# Antibody Fv designs against a Rhodobacterales response regulatory domain-containing protein

Target: MVKILLVEDELLVGLDIKDTFEDAGHEVDGPYPTVAEALRVAQANPPELGFLDVRLADGVVDPLAKWLSDHAIPLVFHSGHAGAYNYGSDYPHAAFCEKPSTPNELLAIVEQQARDK

Starting Fv, with heavy (HC) and light (LC) chains each numbered sequentially: VH: DVQLQESGPSLVKPSQTLSLTCSVTGDSISRDYWSWIRKFPGNRLEYMGFVLRSGRLRYNPSLKSRISITRDTSKNQYYLDLNSVTTEDTATYYCANGPFSYWGQGTLVTVSA VL: DIVLTQSPATLSVTPGNSVSLSCRASQSLSVLLHWYQQKSHESPRLLIKYVSQSLSGIPSRFSGSGSGTDFTLSINSVETEDFGMYFCQQSSTTPFTFGGGTKLEIK

Folding the sequences together gives this model.
């Protein structure tokens, strides 16, 4: 049982991921399509894990990722291009989940990342 | 690259079921979500429904009692069944993946006695 | 359902001039509004996503602006290949909906 902040700008993708996590017994806050709204929500009600797209409707996820990292909240980045941004260098404890991924891959990465905290 | 091709009858009689196939090449249909969209005479576009990566379905409520979308991942195809058609269902039918991605060429289906 | 109202319904323009196409939503979309082009006998093509984000392979003369309920597609120096239908589409709420379209035609 992990409280997950889900940040994804493609609504149908986000709803499908939410259903995957909820079916496995996790609590999902999201999907949120913008960095601005996701950051506001995270500050008001901090999650136990951030599951973040790298690019969102209003830009790159960096402000949210930094805030979550500064508050010791585990991160999973969900992106189409693992090497397009040097997120591994900036967030060495974050996990990376390449798009597209299966429900089992999503669950495995999130559950591992939550345990490693 | 992903390519989509619609196939099925171009003429269907009222009260029958309209059945279409979308054949996908260049990617697996289990890795994204897939939709049916139609364009009516007069240029109005309508999302009919989606099959999600997980296999879950999302239908336009206006079609909920008449629409069925299915897929066969082993054939890399997904399907549209629209029951009890009327002349109001005459349209060009498209298959497409995601909101920002590839569309098929479209197939005109005429509903006429 | 969210209603998208596009105006004008038809826009006649001489190539080389610039135009703006309007899309108005029945409720706030934030920036979850996209633009498609459809030429005769072709499938729709995505031009702009999330109001203003450009796409590879789309000429830079296409740009978008707006937020909330009011959105604009601008075409700077219209070319003959640009004539056709233009649709806005929202992804804020299911079912996703399209506007009624603007036909761009030669004057």

Every structure and binding outcome here is computed; none has been measured.

## Design 1

The substitutions are HC p.Ser54Ala and LC p.Tyr50Asn. Ser54, in CDR-H2, hydrogen-bonds to target Asp16, while Tyr50, in CDR-L2, bonds to target Asp9 and lies against Ala57.

This binder is predicted to bind far less avidly than the starting Fv, which remains the working design. Ala54 touches target Pro103 and Asn50 keeps only Ala57. Losing hydrogen bonds to both aspartates is the likely cost, though the two effects cannot be separated.

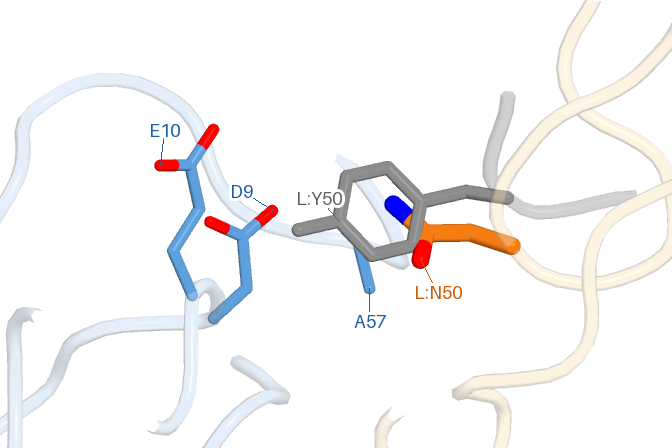
LC p.Tyr50Asn with target Asp9, Glu10 and Ala57; close-ups show the old side chain in gray, the new in orange and target residues in blue. The close-ups each come from a single predicted structure, whose polar contacts are dashed; only those that persist from model to model count as bonds in the text.

## Design 2

This design combines HC p.Arg53Leu with LC p.Tyr50Leu/p.Thr94Trp. Arg53, in CDR-H2, hydrogen-bonds to target Asp16 and Ser101. Tyr50 holds target Asp9, and Thr94, in CDR-L3, grazes Leu11 and Leu12.

With these in place, the predicted grip holds about steady, and none is kept. Leu53 lies along target Pro100, Ser101 and Thr102, Trp94 meets Leu12, and Leu50 releases Asp9. HC Arg31 gains a salt bridge to target Glu105 as HC Arg58 loses one to Asp19. Gains and losses may simply cancel.

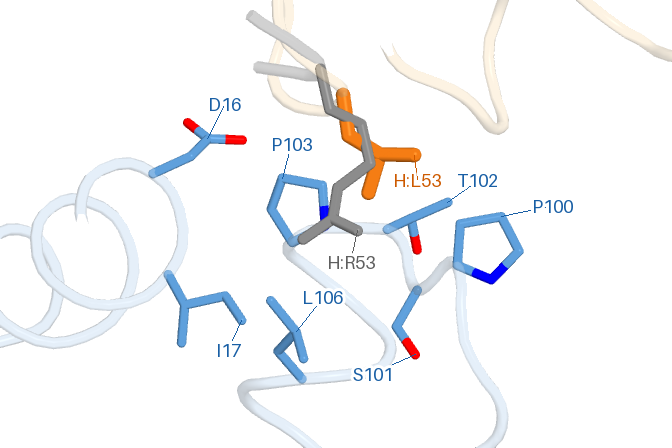
HC p.Arg53Leu with target Asp16, Pro100, Ser101, Thr102 and nearby residues.

## Design 3

Next come HC p.Tyr33Gly and LC p.Tyr50Phe. Tyr33, in CDR-H1, rests on target Leu12 and Val13, and Tyr50 both touches and hydrogen-bonds to Asp9.

Computed binding stays roughly put, so the working design stands. The pose shifts, with Gly33 scarcely reaching target Leu12 and Phe50 covering Asp9, Leu11, Pro33 and Ala57. The ring's wider contact may compensate, but the movement makes either substitution hard to judge.

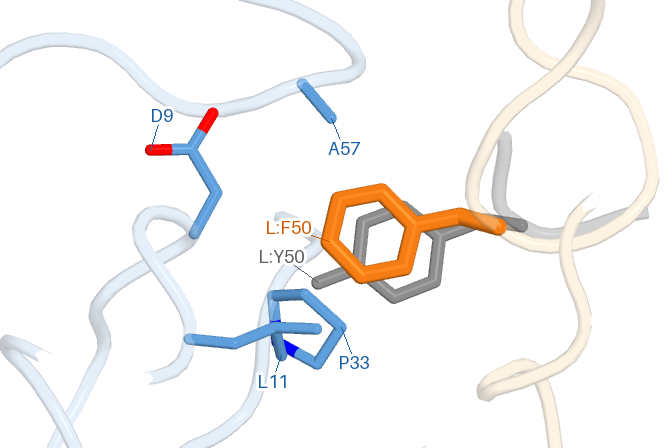
LC p.Tyr50Phe with target Asp9, Leu11, Pro33 and Ala57, the old binder overlaid on the new pose.

## Design 4

LC p.Ser30Asn/p.Leu32Ser/p.Ser91Gly alters CDR-L1 and CDR-L3. Leu32 sits against target Pro33, whereas Ser30 and Ser91 only brush Thr34 and Leu11, respectively.

For binding, the prediction makes this variant far inferior to the working design, and it is dropped. None of the new residues makes firm contact, and LC Tyr50 loses its bond to the target Asp9 side chain. Removing leucine's nonpolar cover from Pro33 is a plausible cause.

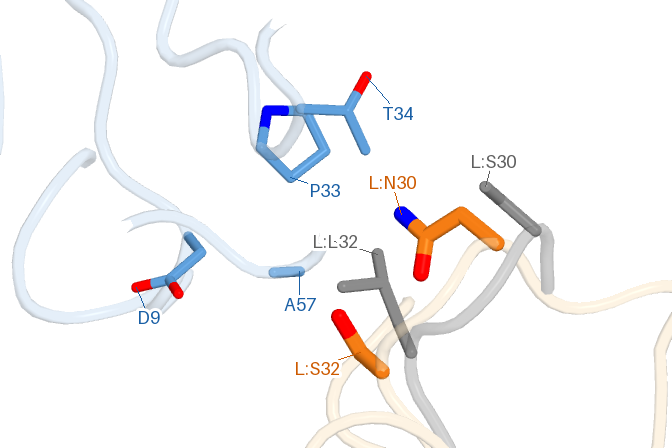
LC p.Leu32Ser/p.Ser30Asn with target Asp9, Pro33, Thr34 and Ala57.

## Design 5

HC p.Pro99Gly and LC p.Ser92Thr change both CDR3 loops. Pro99 just reaches target Glu10, and Ser92 just reaches Leu11.

In this variant the modelled hold is essentially unchanged, and neither substitution is retained. Both new residues stay peripheral, which probably explains the indifference, although LC Tyr50 loses its bond to the backbone of target Asp9.

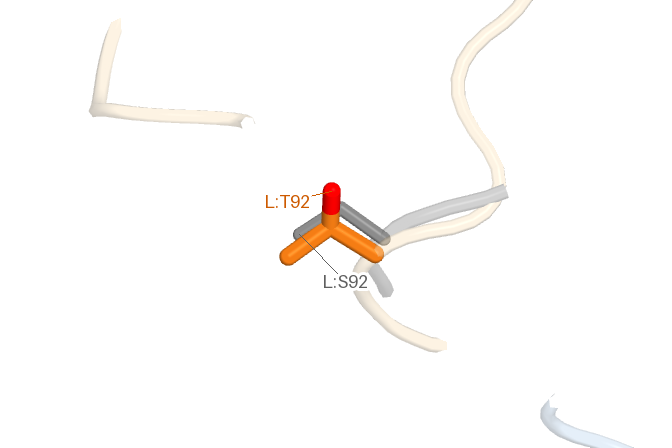
LC p.Ser92Thr, with no target residue close enough to be drawn.

## Design 6

HC p.Arg56His/p.Arg58Val replaces two CDR-H2 arginines. Arg56 forms salt bridges with Asp16, Asp19 and Asp23 on a target helix, while Arg58 pairs with Asp19 and leans on Leu15.

The binder is expected to bind less avidly than the working design and is set aside. His56 finds no lasting contact, and Val58 touches only target Leu12. Shorter, largely uncharged side chains presumably leave this acidic face without partners.

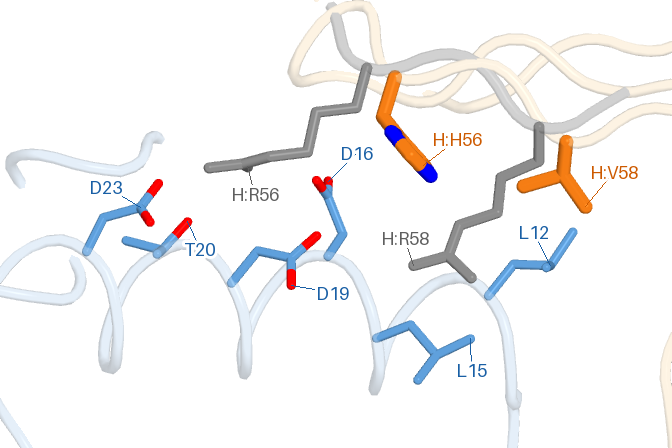
HC p.Arg56His/p.Arg58Val with target Leu12, Leu15, Asp16, Asp19, Thr20 and Asp23.

## Design 7

Here HC p.Arg53Leu accompanies LC p.Ser92Tyr. Arg53 bonds to target Asp16 and the Ser101 backbone, and Ser92 sits at the fringe of Leu11.

Given both substitutions, the predicted hold tightens, and this becomes the working design. Leu53 settles on target Pro100, Tyr92 remains marginal, and HC Arg56 loses its salt bridge to Asp19. Leucine against proline is a reasonable nonpolar match, but it brought no net gain among the substitutions of design 2, so the contacts do not fully explain the improvement.

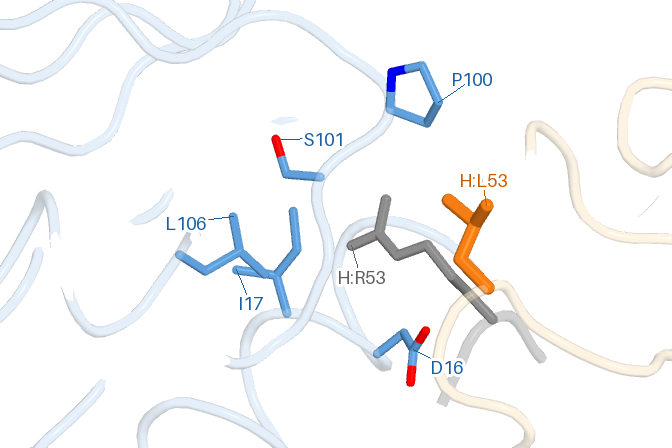
HC p.Arg53Leu with target Asp16, Ile17, Pro100, Ser101 and Leu106.

## Design 8

The substitutions are HC p.Phe50Thr/p.Pro99Tyr and LC p.Tyr92Ile. Phe50, in CDR-H2, contacts target Leu12, while Pro99 and Tyr92 only skim Glu10 and Leu11, respectively.

Predicted binding goes up, and all three enter the working design. Tyr99 lies against target Glu10 and Val13, Thr50 keeps Leu12, and Ile92 stays at the edge. New hydrogen bonds join HC Tyr33 to target Asp16 and LC Tyr50 to Glu10. The large ring at 99 may fill space that proline left empty, and the smaller Thr50 may let its neighbours settle, but neither is tested alone.

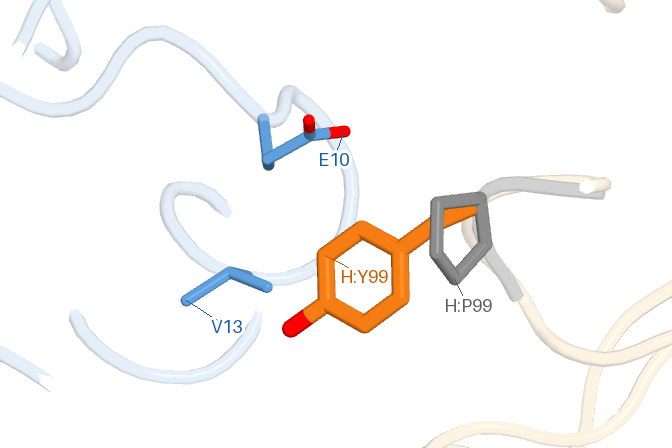
HC p.Pro99Tyr with target Glu10 and Val13.

## Design 9

HC p.Arg31Ala/p.Leu52Tyr is combined with LC p.Tyr50Leu. Arg31, in CDR-H1, rests on target Pro100, and Leu52, in CDR-H2, on Leu12 and Asp16. Tyr50 now bonds to both Asp9 and Glu10.

As a binder, this is predicted to be much inferior to the working design, so it goes no further. Ala31 hardly reaches target Pro100, Leu50 keeps only Ala57, and although Tyr52 preserves its contacts, HC Leu53 loses a backbone bond to Asp16. LC Leu50 was tolerated in design 2, so either the accompanying substitutions matter or tyrosine has become more valuable since engaging Glu10.

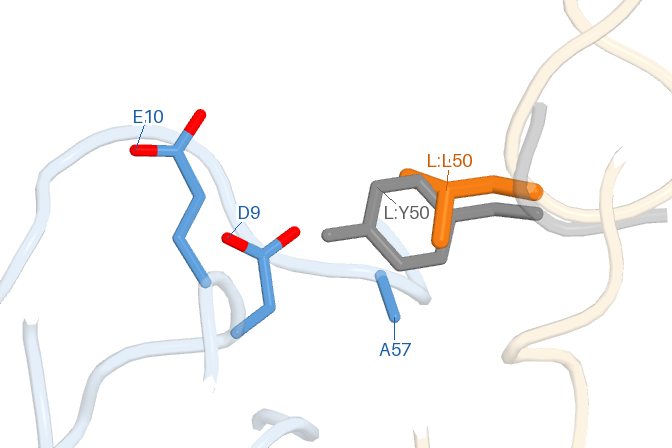
LC p.Tyr50Leu with target Asp9, Glu10 and Ala57.

## Design 10

This design carries HC p.Arg31Lys/p.Thr50Phe and LC p.Phe96Leu. Arg31 touches target Pro100, Thr50 touches Leu12, and Phe96, in CDR-L3, covers Leu11 and Leu12.

The variant's computed hold is much weaker, leaving the working design as it is. Lys31 and Phe50 keep their predecessors' contacts, but Leu96 falls short of both leucines. HC Tyr33 also loses its bond to target Asp16, and HC Leu52 leaves Leu12. Thinner cover over the leucines probably hurts, and restoring Phe50 may undo part of design 8's rearrangement.

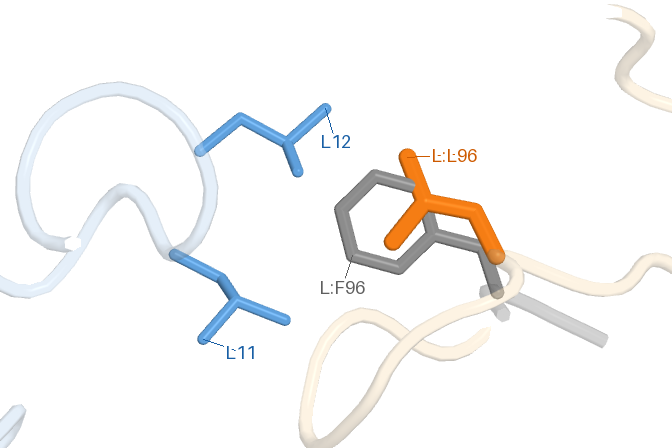
LC p.Phe96Leu with target Leu11 and Leu12.

## Design 11

The pair here is HC p.Arg56Asn and LC p.Leu32Tyr. In the working design, Arg56 bridges target Asp16 and Asp23, lies along Asp19 and hydrogen-bonds to Thr20. Leu32 contacts target Pro33.

The model has this binder binding far less avidly, and it is discarded. Asn56 only grazes target Asp19 and Asp23, apparently lacking both the reach and the charge. Tyr32 keeps Pro33, but its bulk may disturb LC Tyr50, which loses its bonds to the Asp9 side chain and Glu10.

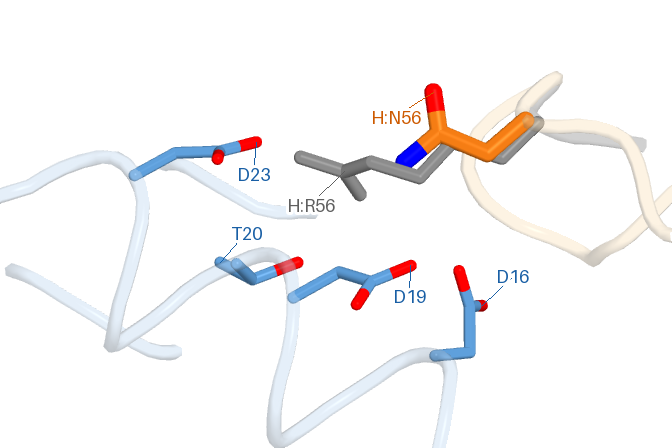
HC p.Arg56Asn with target Asp16, Asp19, Thr20 and Asp23.

## Design 12

HC p.Arg56Phe joins LC p.Val31Trp/p.Thr94Trp. Arg56 spans the target's acidic helix face, Val31 in CDR-L1 touches Ala57, and Thr94 brushes Leu11 and Leu12.

With these substitutions the hold is expected to loosen, and the working design stays. Phe56 lies on target Asp19 and Asp23, Trp31 spreads over Thr34, Ala57 and Asp58, and Trp94 covers Leu11, Leu12 and Leu15. The added aromatic surface seems not to repay the lost salt bridges.

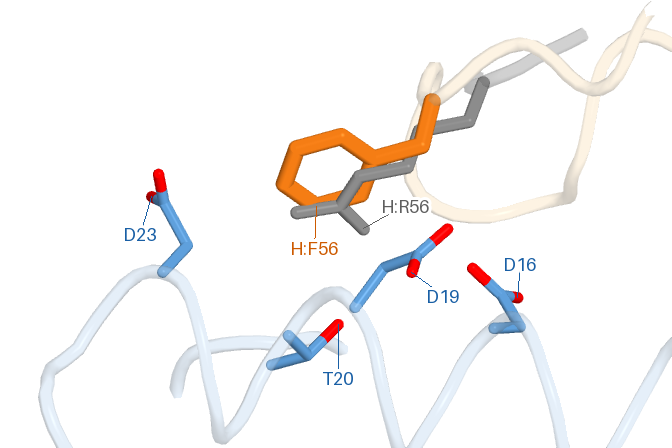
HC p.Arg56Phe with target Asp16, Asp19, Thr20 and Asp23.

## Design 13

HC p.Arg56Leu comes with LC p.Tyr50Arg/p.Phe96Val. The outgoing residues engage, respectively, the target's helical aspartates, its Asp9 and Glu10 loop, and its Leu11 and Leu12.

Modelled binding drops sharply, and nothing is carried forward. Arg50 forms salt bridges with target Asp9 and Glu10, but Leu56 hardly meets Asp19 and Val96 hardly meets Leu11. Weakening the acidic and nonpolar anchors together likely outweighs the new charge pairing.

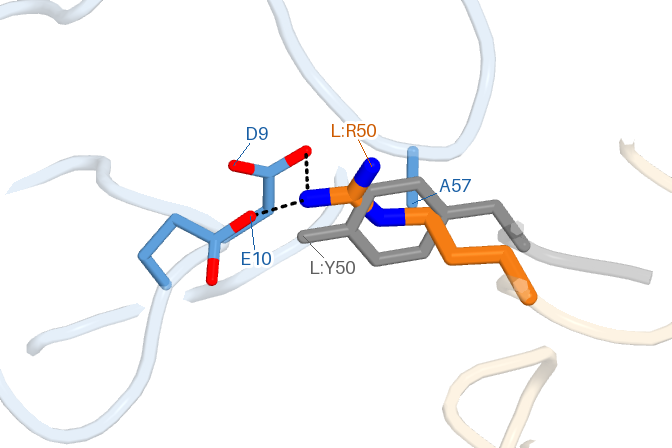
LC p.Tyr50Arg with target Asp9, Glu10 and Ala57.

## Design 14

The substitutions are HC p.Arg56Lys and LC p.Leu32Ile/p.Tyr50Arg. Arg56 pairs with target Asp16 and Asp23, Leu32 sits on Pro33, and Tyr50 bonds to Asp9 and Glu10.

In predicted binding this variant is inferior to the working design, and it is not adopted. Ile32 retains target Pro33, and Arg50 bridges Asp9 and Glu10 while touching Ala57. Lys56 keeps the Asp23 salt bridge but loses Asp16 and Thr20. Charge alone may be insufficient here, since lysine's amine cannot span partners as arginine's broad guanidinium does.

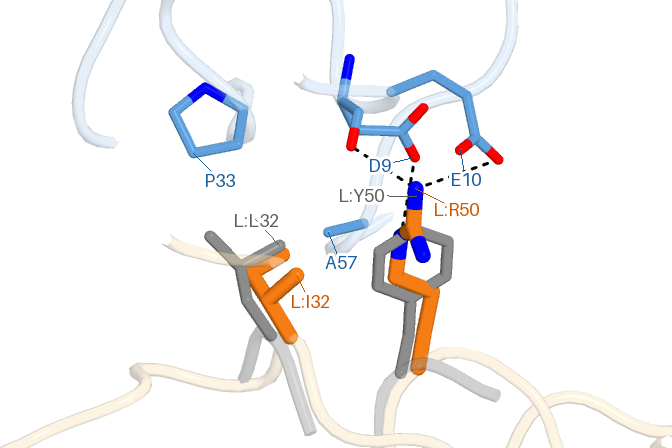
LC p.Tyr50Arg/p.Leu32Ile with target Asp9, Glu10, Pro33 and Ala57.

## Design 15

HC p.Leu53Pro is paired with LC p.Ser91Asp. Leu53 touches target Pro100 and, in the working design, bonds through its backbone to Asp16. Ser91 lies just within reach of Leu11.

The predicted hold is weaker in this variant, so the working design is unchanged. Pro53 only skims target Asp16, which also loses its bonds from HC Tyr33 and the HC Ser54 backbone. Proline has no amide hydrogen to donate and may distort the loop. Asp91 stays peripheral, though it adds negative charge near an acidic target.

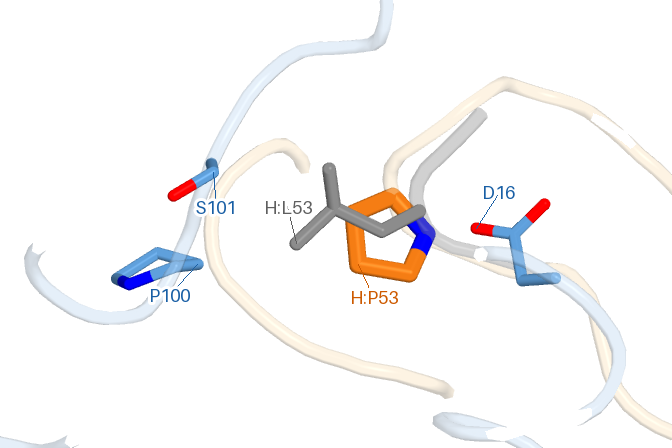
HC p.Leu53Pro with target Asp16, Pro100 and Ser101.

## Design 16

HC p.Thr50Ile/p.Ser54Pro changes two CDR-H2 positions. Thr50 contacts target Leu12, and Ser54 bonds to Asp16 through both backbone and hydroxyl.

This binder is predicted to bind much less avidly than the working design and is not kept. Ile50 still touches target Leu12, but Pro54 contacts Pro103 in place of Asp16, and the HC Leu53 backbone bond goes too. As in design 1, losing serine's hold on Asp16 is a likely contributor.

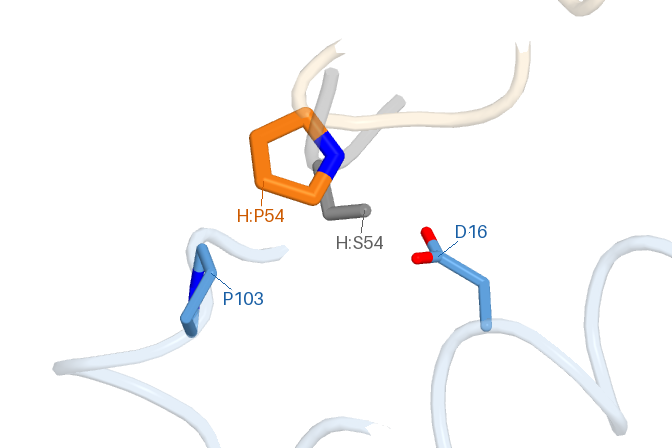
HC p.Ser54Pro with target Asp16 and Pro103.

## The best design and what the target asks of a binder

Design 8 is the best overall, carrying HC p.Phe50Thr/p.Arg53Leu/p.Pro99Tyr and LC p.Ser92Ile relative to the start. It is predicted to bind far better than the starting Fv, with a confidently modelled interface.

Its sequence: VH: DVQLQESGPSLVKPSQTLSLTCSVTGDSISRDYWSWIRKFPGNRLEYMGTVLLSGRLRYNPSLKSRISITRDTSKNQYYLDLNSVTTEDTATYYCANGYFSYWGQGTLVTVSA VL: DIVLTQSPATLSVTPGNSVSLSCRASQSLSVLLHWYQQKSHESPRLLIKYVSQSLSGIPSRFSGSGSGTDFTLSINSVETEDFGMYFCQQSITTPFTFGGGTKLEIK

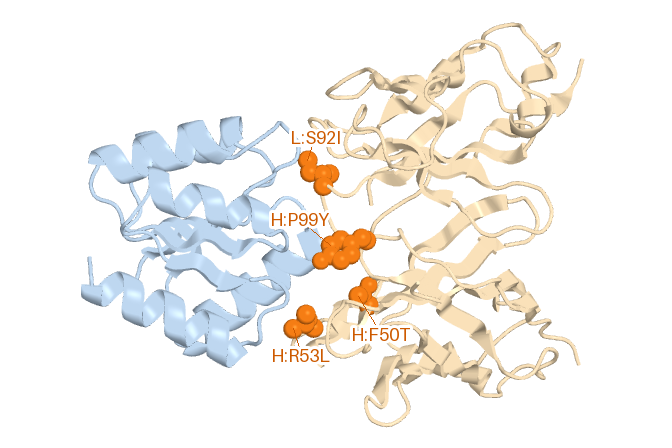
The whole final complex, with the target pale blue, the binder pale orange and side chains that differ from the start as orange spheres.

Since substitutions always came in groups, individual preferences are inferences. On the target's acidic helix face, the predictions favor arginine at HC 56 for Asp16 and Asp23, and at HC 58 for Asp19. They also favor hydrogen-bond donors around Asp16, supplied by HC Tyr33, HC Ser54 and the backbone at HC 53 and 54.

For nonpolar contact, they favor LC Phe96 over target Leu11 and Leu12, with HC Thr50 and Leu52 alongside, LC Leu32 on Pro33, and HC Leu53 and Arg31 on Pro100. Tyrosine suits HC 99, against target Glu10 and Val13, and LC 50, where it combines packing with bonds to Asp9 and Glu10.

The predictions argue against replacing HC Arg56, even with lysine, putting proline at HC 53 or 54, removing the HC Ser54 hydroxyl, or shrinking LC Phe96 or Leu32.